Side-chain swaps in a minibinder against nicotinamide-nucleotide amidase

The target was nicotinamide-nucleotide amidase from Pseudomonadota.

Target sequence: MREEQLRQLSTAVGHKLKDRGAWVTCAESCTGGWVAKALTDIAGSSAYFDRGFVTYSNAAKHDLLGVKESTLAEHGAVSDAVVREMALGALRAANADFAVSISGVAGPDGGTTEKPVGTVWFAFAKRDGKVSATKQLFYGDRDEVRLQAAVFALQTLLDDFL

Starting binder: MTLREAIELALEEIAEARREHPDYADAADELYAEAEELLAALESGEMTEEEVADAFPYSLSKYNLILAGAGVLFYLTPDRGEYTFKRKRLYVNQ

The predicted pose of the binder on its target:
Amino acid sequence: MREEQLRQLSTAVGHKLKDRGAWVTCAESCTGGWVAKALTDIAGSSAYFDRGFVTYSNAAKHDLLGVKESTLAEHGAVSDAVVREMALGALRAANADFAVSISGVAGPDGGTTEKPVGTVWFAFAKRDGKVSATKQLFYGDRDEVRLQAAVFALQTLLDDFL
Amino acid sequence: MTLREAIELALEEIAEARREHPDYADAADELYAEAEELLAALESGEMTEEEVADAFPYSLSKYNLILAGAGVLFYLTPDRGEYTFKRKRLYVNQ
Repeated sequence: MREEQLRQLSTAVGHKLKDRGAWVTCAESCTGGWVAKALTDIAGSSAYFDRGFVTYSNAAKHDLLGVKESTLAEHGAVSDAVVREMALGALRAANADFAVSISGVAGPDGGTTEKPVGTVWFAFAKRDGKVSATKQLFYGDRDEVRLQAAVFALQTLLDDFL
Repeated sequence: MTLREAIELALEEIAEARREHPDYADAADELYAEAEELLAALESGEMTEEEVADAFPYSLSKYNLILAGAGVLFYLTPDRGEYTFKRKRLYVNQ
């Protein structure tokens, strides 16, 4: 799995967004901006992407996306509840039609029994108010986990939302 | 679908991917064997549904790192007490 595959996914996502006249945004934690990078690698991507959010700390999730401090305290940043709030916050802040949020444990440290290294939560929000969330457990080192998360986000957006 | 049904579908899709991509047969065969072991563990009760549902996505992810070279990805996604298994395609070398 390589960055070329991410570029191909981003190309397909961009075509679908242009066809709809739609805007996408993203809220990234563990992926560190790779989704935004992938989306903007495509020439002409300013037609469907104007901003993304790298909210690497809990404070940034709260300050930029309105993730509740109580949600972070109760569930932790890598959770169903937090990624739903991240996606809705990004959707609102970017005035987008679609938002994807990503929060996970890329490693090599930071895992627990309940959230082992490779645990990544995703949420997908639409302007019509629908939000879904899902979890994956990725194999590999830190960069492999992060790359797989970016691929999963774009693949899911492409196949299930566009 | 149930977890058992999702793993049974996965076995069919892995076998098909193996036939389509013989250069990746070793990775496909290893994933197939891991999926068979998990299905057997689920059916015998050796592993709980929760344990299998955690282990199978990890196995899929391990082999997705290799099979992506053939433009193949497999995902298991939980869905309100059920599961969705999907074979996805990457566009490689258009």

All structures and binding effects described here were predicted by computation, and none was measured.

With N93V, the binder was predicted to bind about equally well. Its loop residue Asn93 only grazed the target's Gln8, and valine did little more, brushing Glu4 as well. The starting design remained the incumbent.

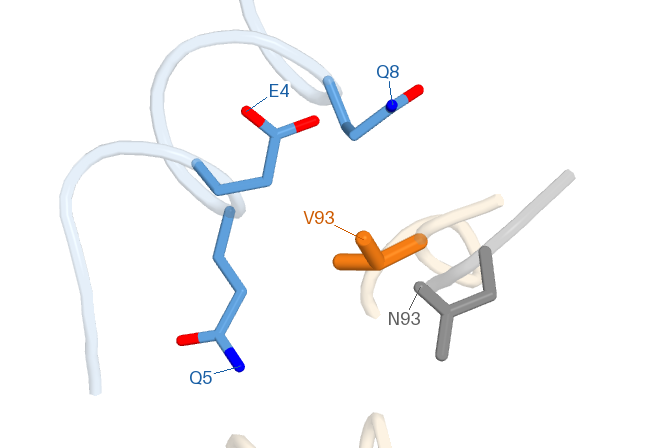
N93V, with the old side chain gray, the new one orange, and target residues Glu4, Gln5 and Gln8 blue. The close-ups each come from a single predicted structure, whose polar contacts are dashed; the description keeps to bonds found in a majority of the models.

As for V92E, predicted binding was essentially unaffected. Val92, in the same binder loop, lay just within reach of the target's Gln8, whereas glutamate found no lasting partner for its charge. The swap was not kept.

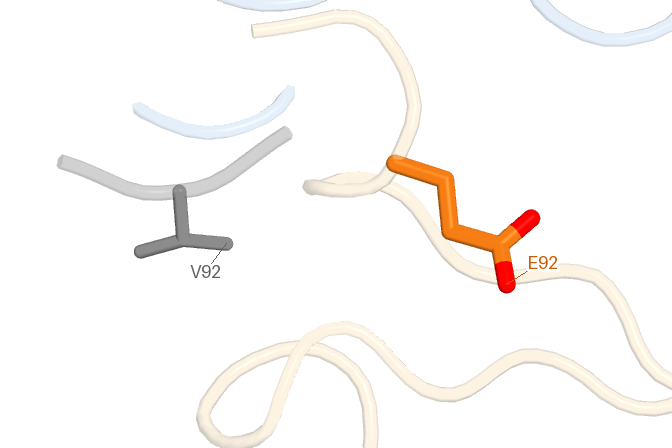
V92E, with the old binder overlaid on the new pose and no target residue near enough to draw.

The V92T variant was expected to be about as able to bind as the incumbent. Threonine kept valine's branched shape and added a hydroxyl, but its contact with target Gln8 was just as faint. Valine stayed.

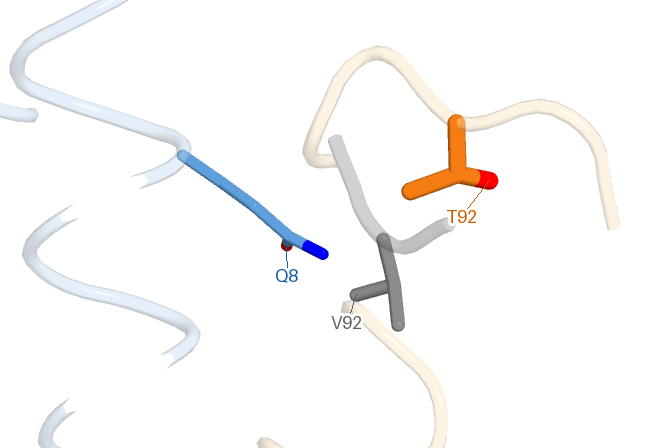
V92T beside target Gln8, with the old binder overlaid on the new pose.

Engineered into the incumbent, P78S tightened predicted binding. Pro78, in the binder's first strand, had skimmed the target's Thr134 and Lys135. Serine skimmed only Thr134, but its binder neighbour Thr77 now rested against target Phe152. Proline restricts the backbone and lacks an amide hydrogen, so removing it may have let the strand settle more comfortably. This variant became the incumbent.

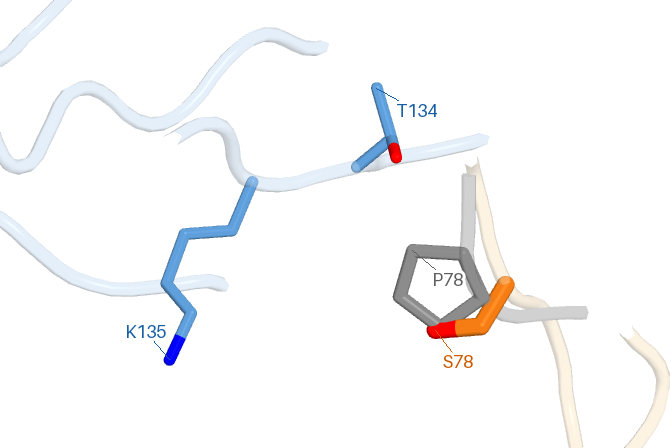
P78S with target residues Thr134 and Lys135.

With S61P, the binder was predicted to bind far worse. Ser61, in its third helix, had sat against the target's Phe138 and hydrogen-bonded to Gln148 and the backbone of Tyr139. The variant could not be placed reliably on the target, so its contacts were unknown. Proline lacks serine's hydroxyl and probably distorted the helix too. Serine was retained.

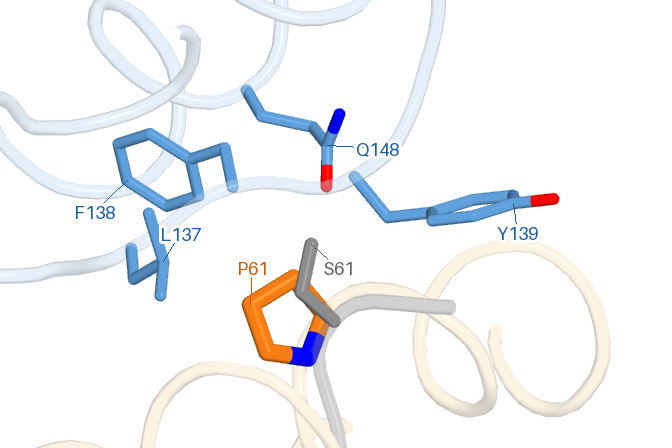
S61P with target residues Leu137, Phe138, Tyr139 and Gln148.

In the case of L73Y, modelled binding suffered. Leu73, in the binder's first strand, had lightly touched the target's Val151 and Gln155, while tyrosine pressed against both and reached Met1. Polar contacts appeared elsewhere, including a salt bridge from binder Asp54 to target Lys135, but binder Leu65 lost target Glu144. The larger ring may have shifted the fit, though the contacts did not clearly explain the decline. The swap was dropped.

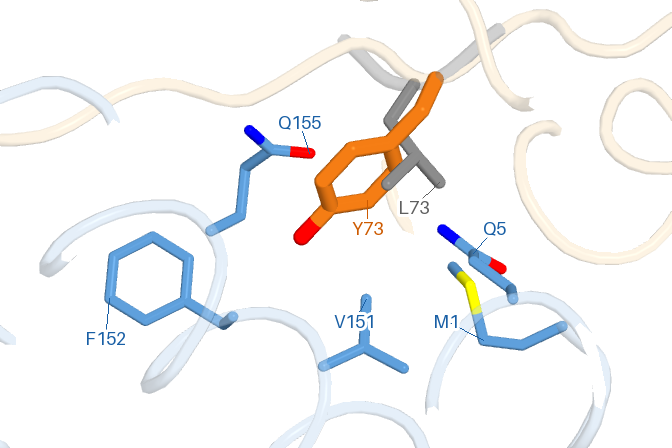
L73Y with target residues Met1, Gln5, Val151, Phe152 and Gln155.

The V92P variant was expected to bind about as well as the incumbent. The binder's backbone at this position now hydrogen-bonded to target Gln8, and the bridge from Asp54 to target Lys135 appeared again. Neither brought a clear advantage, and proline was not adopted.

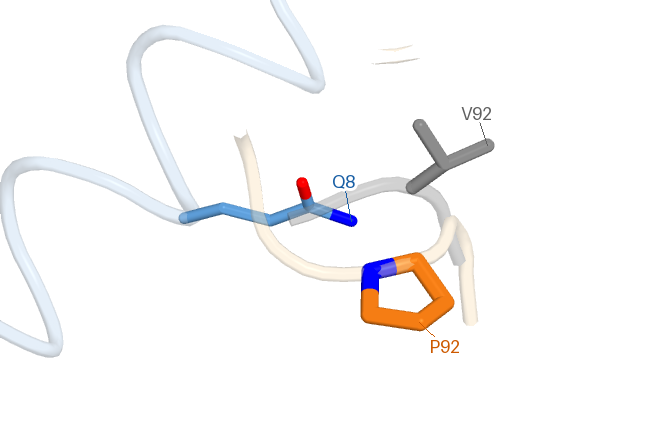
V92P beside target Gln8.

Introduced into the incumbent, K88Y roughly preserved predicted binding. Lys88, in the binder's second strand, had lain along the target's Gln155 and Asp159, forming salt bridges with Asp159 and Asp160. Tyrosine kept the packing without those bridges, suggesting that they were dispensable, or offset by the ring or the returning bridge from binder Asp54. The incumbent stood.

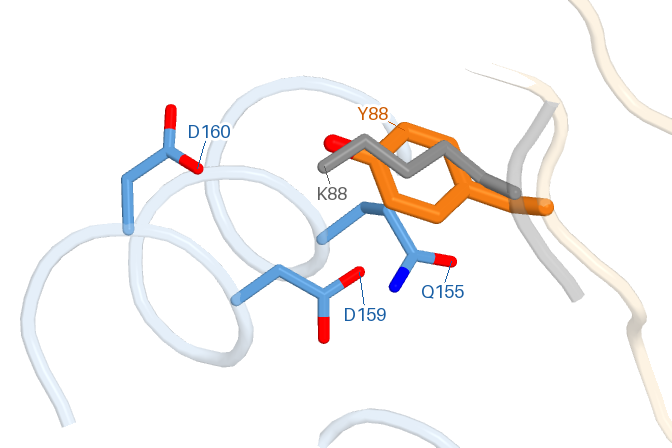
K88Y with target residues Gln155, Asp159 and Asp160.

With V92Q, the binder was predicted to bind about equally well. Glutamine made no persistent target contact, while in the same loop Tyr91 gained the target's Ala12 and Leu90 lost the target's Leu9. Position 92 seemed largely indifferent to its side chain, and valine stayed.

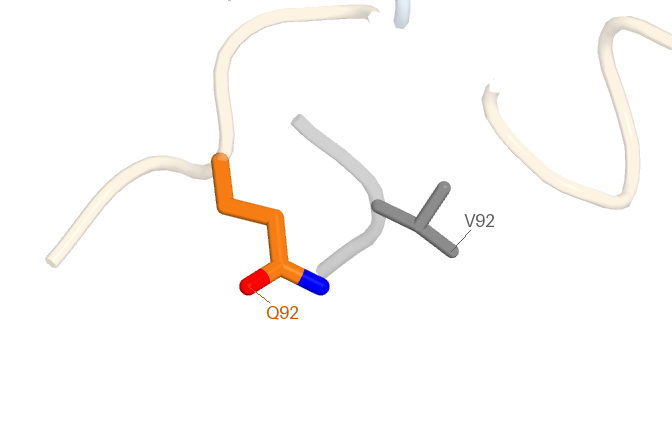
V92Q, with the old binder overlaid on the new pose and no target residue near enough to draw.

As for Y75W, computed binding suffered. Tyr75, in the binder's first strand, had leaned on the target's Phe152. Tryptophan kept that contact and added Phe138, and binder Asp54 again formed its bridge. Nothing in these contacts explained the loss, although the bulkier indole may have fitted awkwardly. Tyrosine was retained.

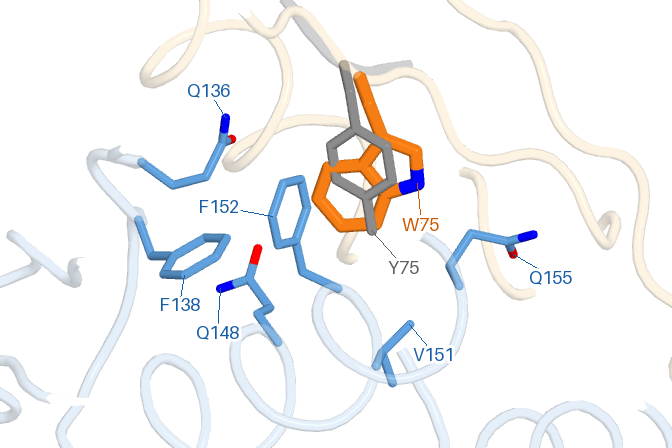
Y75W with target residues Gln136, Phe138, Gln148, Val151, Phe152 and Gln155.

The L65Y variant was expected to leave the binder less able to bind. Leu65, in its third helix, had nestled against the target's Tyr139, Glu144 and Gln148. Tyrosine engaged only Glu144, albeit with a hydrogen bond. Binder Ala68 also lost its backbone bond to target Gln5, and binder Leu90 left target Leu9. Gains around the target's Thr134 and Lys135 apparently could not compensate, and leucine stayed.

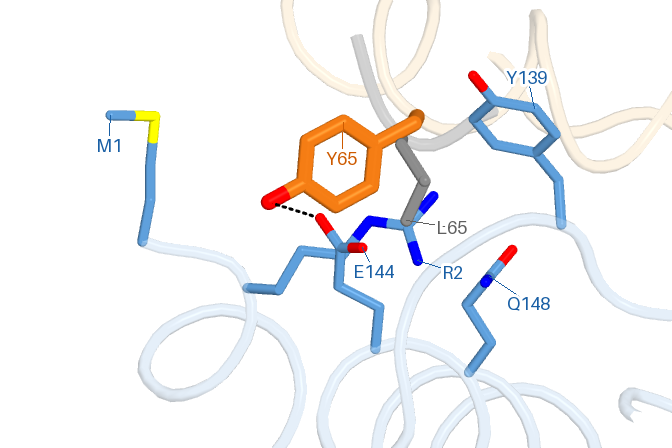
L65Y with target residues Met1, Arg2, Tyr139, Glu144 and Gln148.

Built into the incumbent, K86R left predicted binding much as it was. At this position in the binder's second strand, arginine simply reproduced lysine's salt bridge to target Asp160. The bridge from binder Asp54 recurred too, and the swap was not kept.

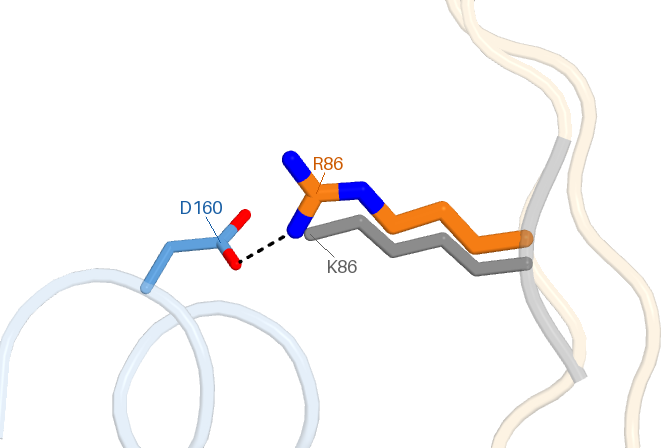
K86R beside target Asp160.

With K88R, the binder was predicted to bind better. Like lysine, arginine lay against the target's Gln155 and Asp159 and paired with Asp159 and Asp160. Its broad guanidinium group may have met the adjacent carboxylates with better geometry. Binder Asp54 also bridged to target Lys135, but that had happened in neutral and poorer variants, making it an unlikely explanation alone. This variant, carrying P78S+K88R, became the incumbent.

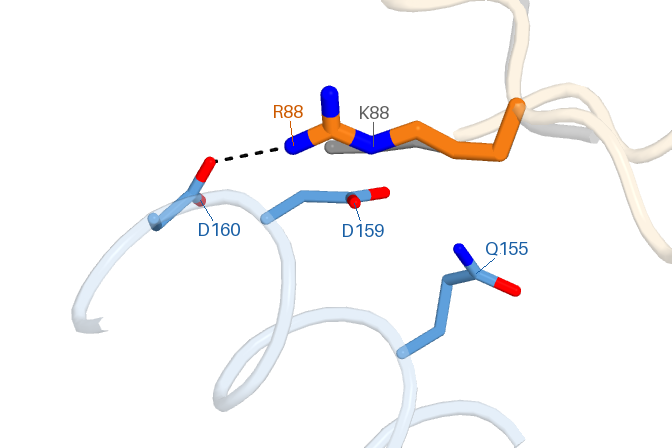
K88R with target residues Gln155, Asp159 and Asp160.

In the case of P57R, modelled binding improved. Pro57, in the binder's third helix, had scarcely reached the target's Gln136 and Leu137. Arginine stretched along both and along Lys135, hydrogen-bonding to that lysine's backbone. This brought like charges close together, and binder Leu65 lost target Glu144, but fuller packing or relief from proline presumably outweighed those costs. The swap joined the incumbent.

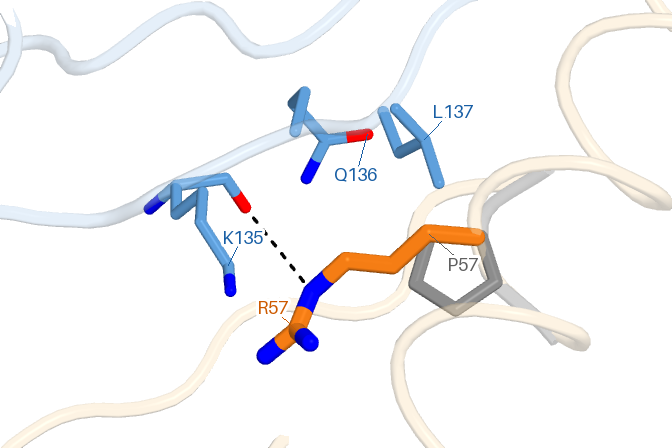
P57R with target residues Lys135, Gln136 and Leu137.

The N64W variant was expected to be less able to bind. Asn64, in the binder's third helix, had merely brushed target Met1. Tryptophan lodged against the target's Arg2, Leu147 and Gln148, and binder Ser61 gained packing with target Tyr139. However, binder Leu65 lost both Tyr139 and Gln148, suggesting that the ring displaced a more useful neighbour. The swap was dropped.

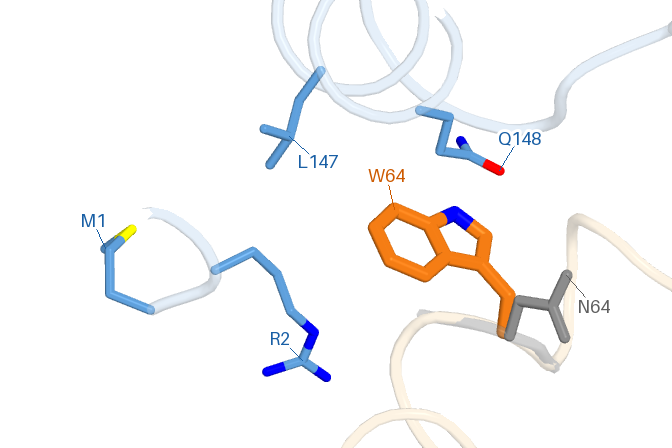
N64W with target residues Met1, Arg2, Leu147 and Gln148.

Engineered into the incumbent, K86L roughly preserved predicted binding. Leucine gave up the salt bridge to target Asp160 and found no stable contact in its place. That bridge apparently contributed little, perhaps because binder Arg88 already engaged the same aspartate. The incumbent was unchanged.

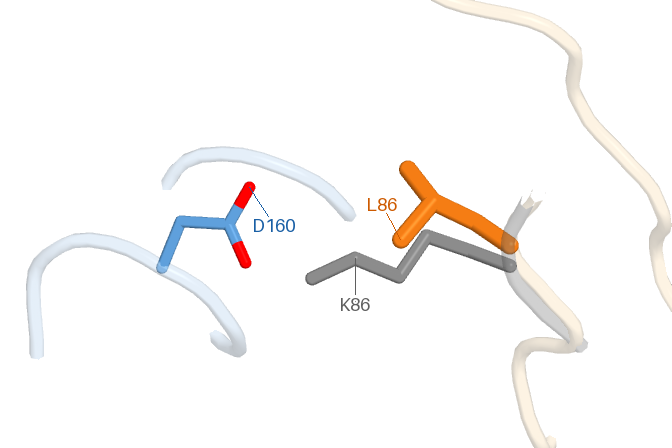
K86L beside target Asp160.

With R57L, the binder was predicted to bind about equally well. Leucine still covered the target's Gln136 and Leu137, but shed both the hydrogen bond and the close approach of like charges at Lys135. Elsewhere, binder Tyr75 gained target Gln155 and binder Leu90 lost target Leu9. The earlier gain at position 57 therefore probably reflected packing or proline's removal more than anything unique to arginine, which nevertheless stayed.

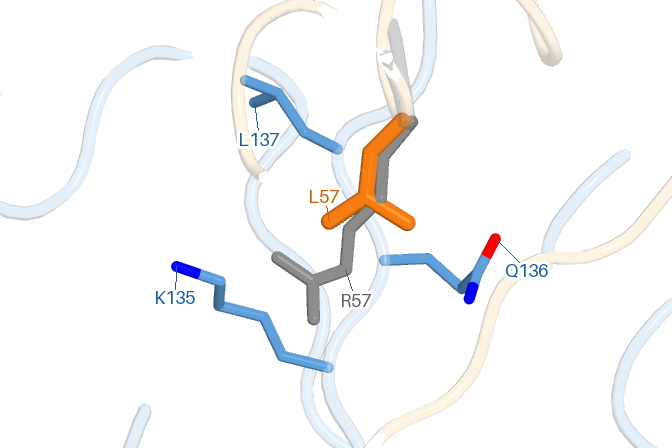
R57L with target residues Lys135, Gln136 and Leu137.

The best design overall carried P57R+P78S+K88R. It was predicted to bind far better than the starting binder, and its interface was modelled with confidence.

Final binder: MTLREAIELALEEIAEARREHPDYADAADELYAEAEELLAALESGEMTEEEVADAFRYSLSKYNLILAGAGVLFYLTSDRGEYTFKRRRLYVNQ

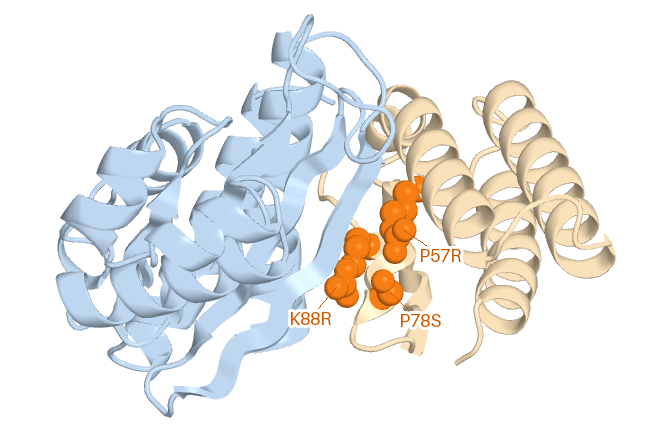
The final complex, with the target pale blue, the binder pale orange, and the side chains of P57R+P78S+K88R as orange spheres.

Taken together, the predictions favored a binder whose third helix lay closely along the target from Lys135 to Tyr139. Binder Tyr58 covered target Leu137, Phe138 and Tyr139, the small, polar Ser61 supplied hydrogen bonds, and the aliphatic Leu65 fitted against target Tyr139 and Gln148. Binder position 57 did best with a side chain able to reach target Gln136 and Leu137, whether arginine or leucine.

On the binder's strands, the predictions favored tyrosine over tryptophan at 75 against target Phe152, serine over proline at 78, and arginine at 88 facing the target's Asp159 and Asp160. Binder positions 86, 92 and 93 tolerated every swap tried. Other binder residues at the interface, including Tyr58, Ala68, Thr77 and Leu90, were never varied, so their preferences remained open.

The things to avoid, on these predictions, were proline at binder positions 57, 78 and especially 61, and bulkier aromatic side chains at 64, 65, 73 and 75. Each of those rings made new contacts, often while an existing one was lost, yet each lowered predicted binding.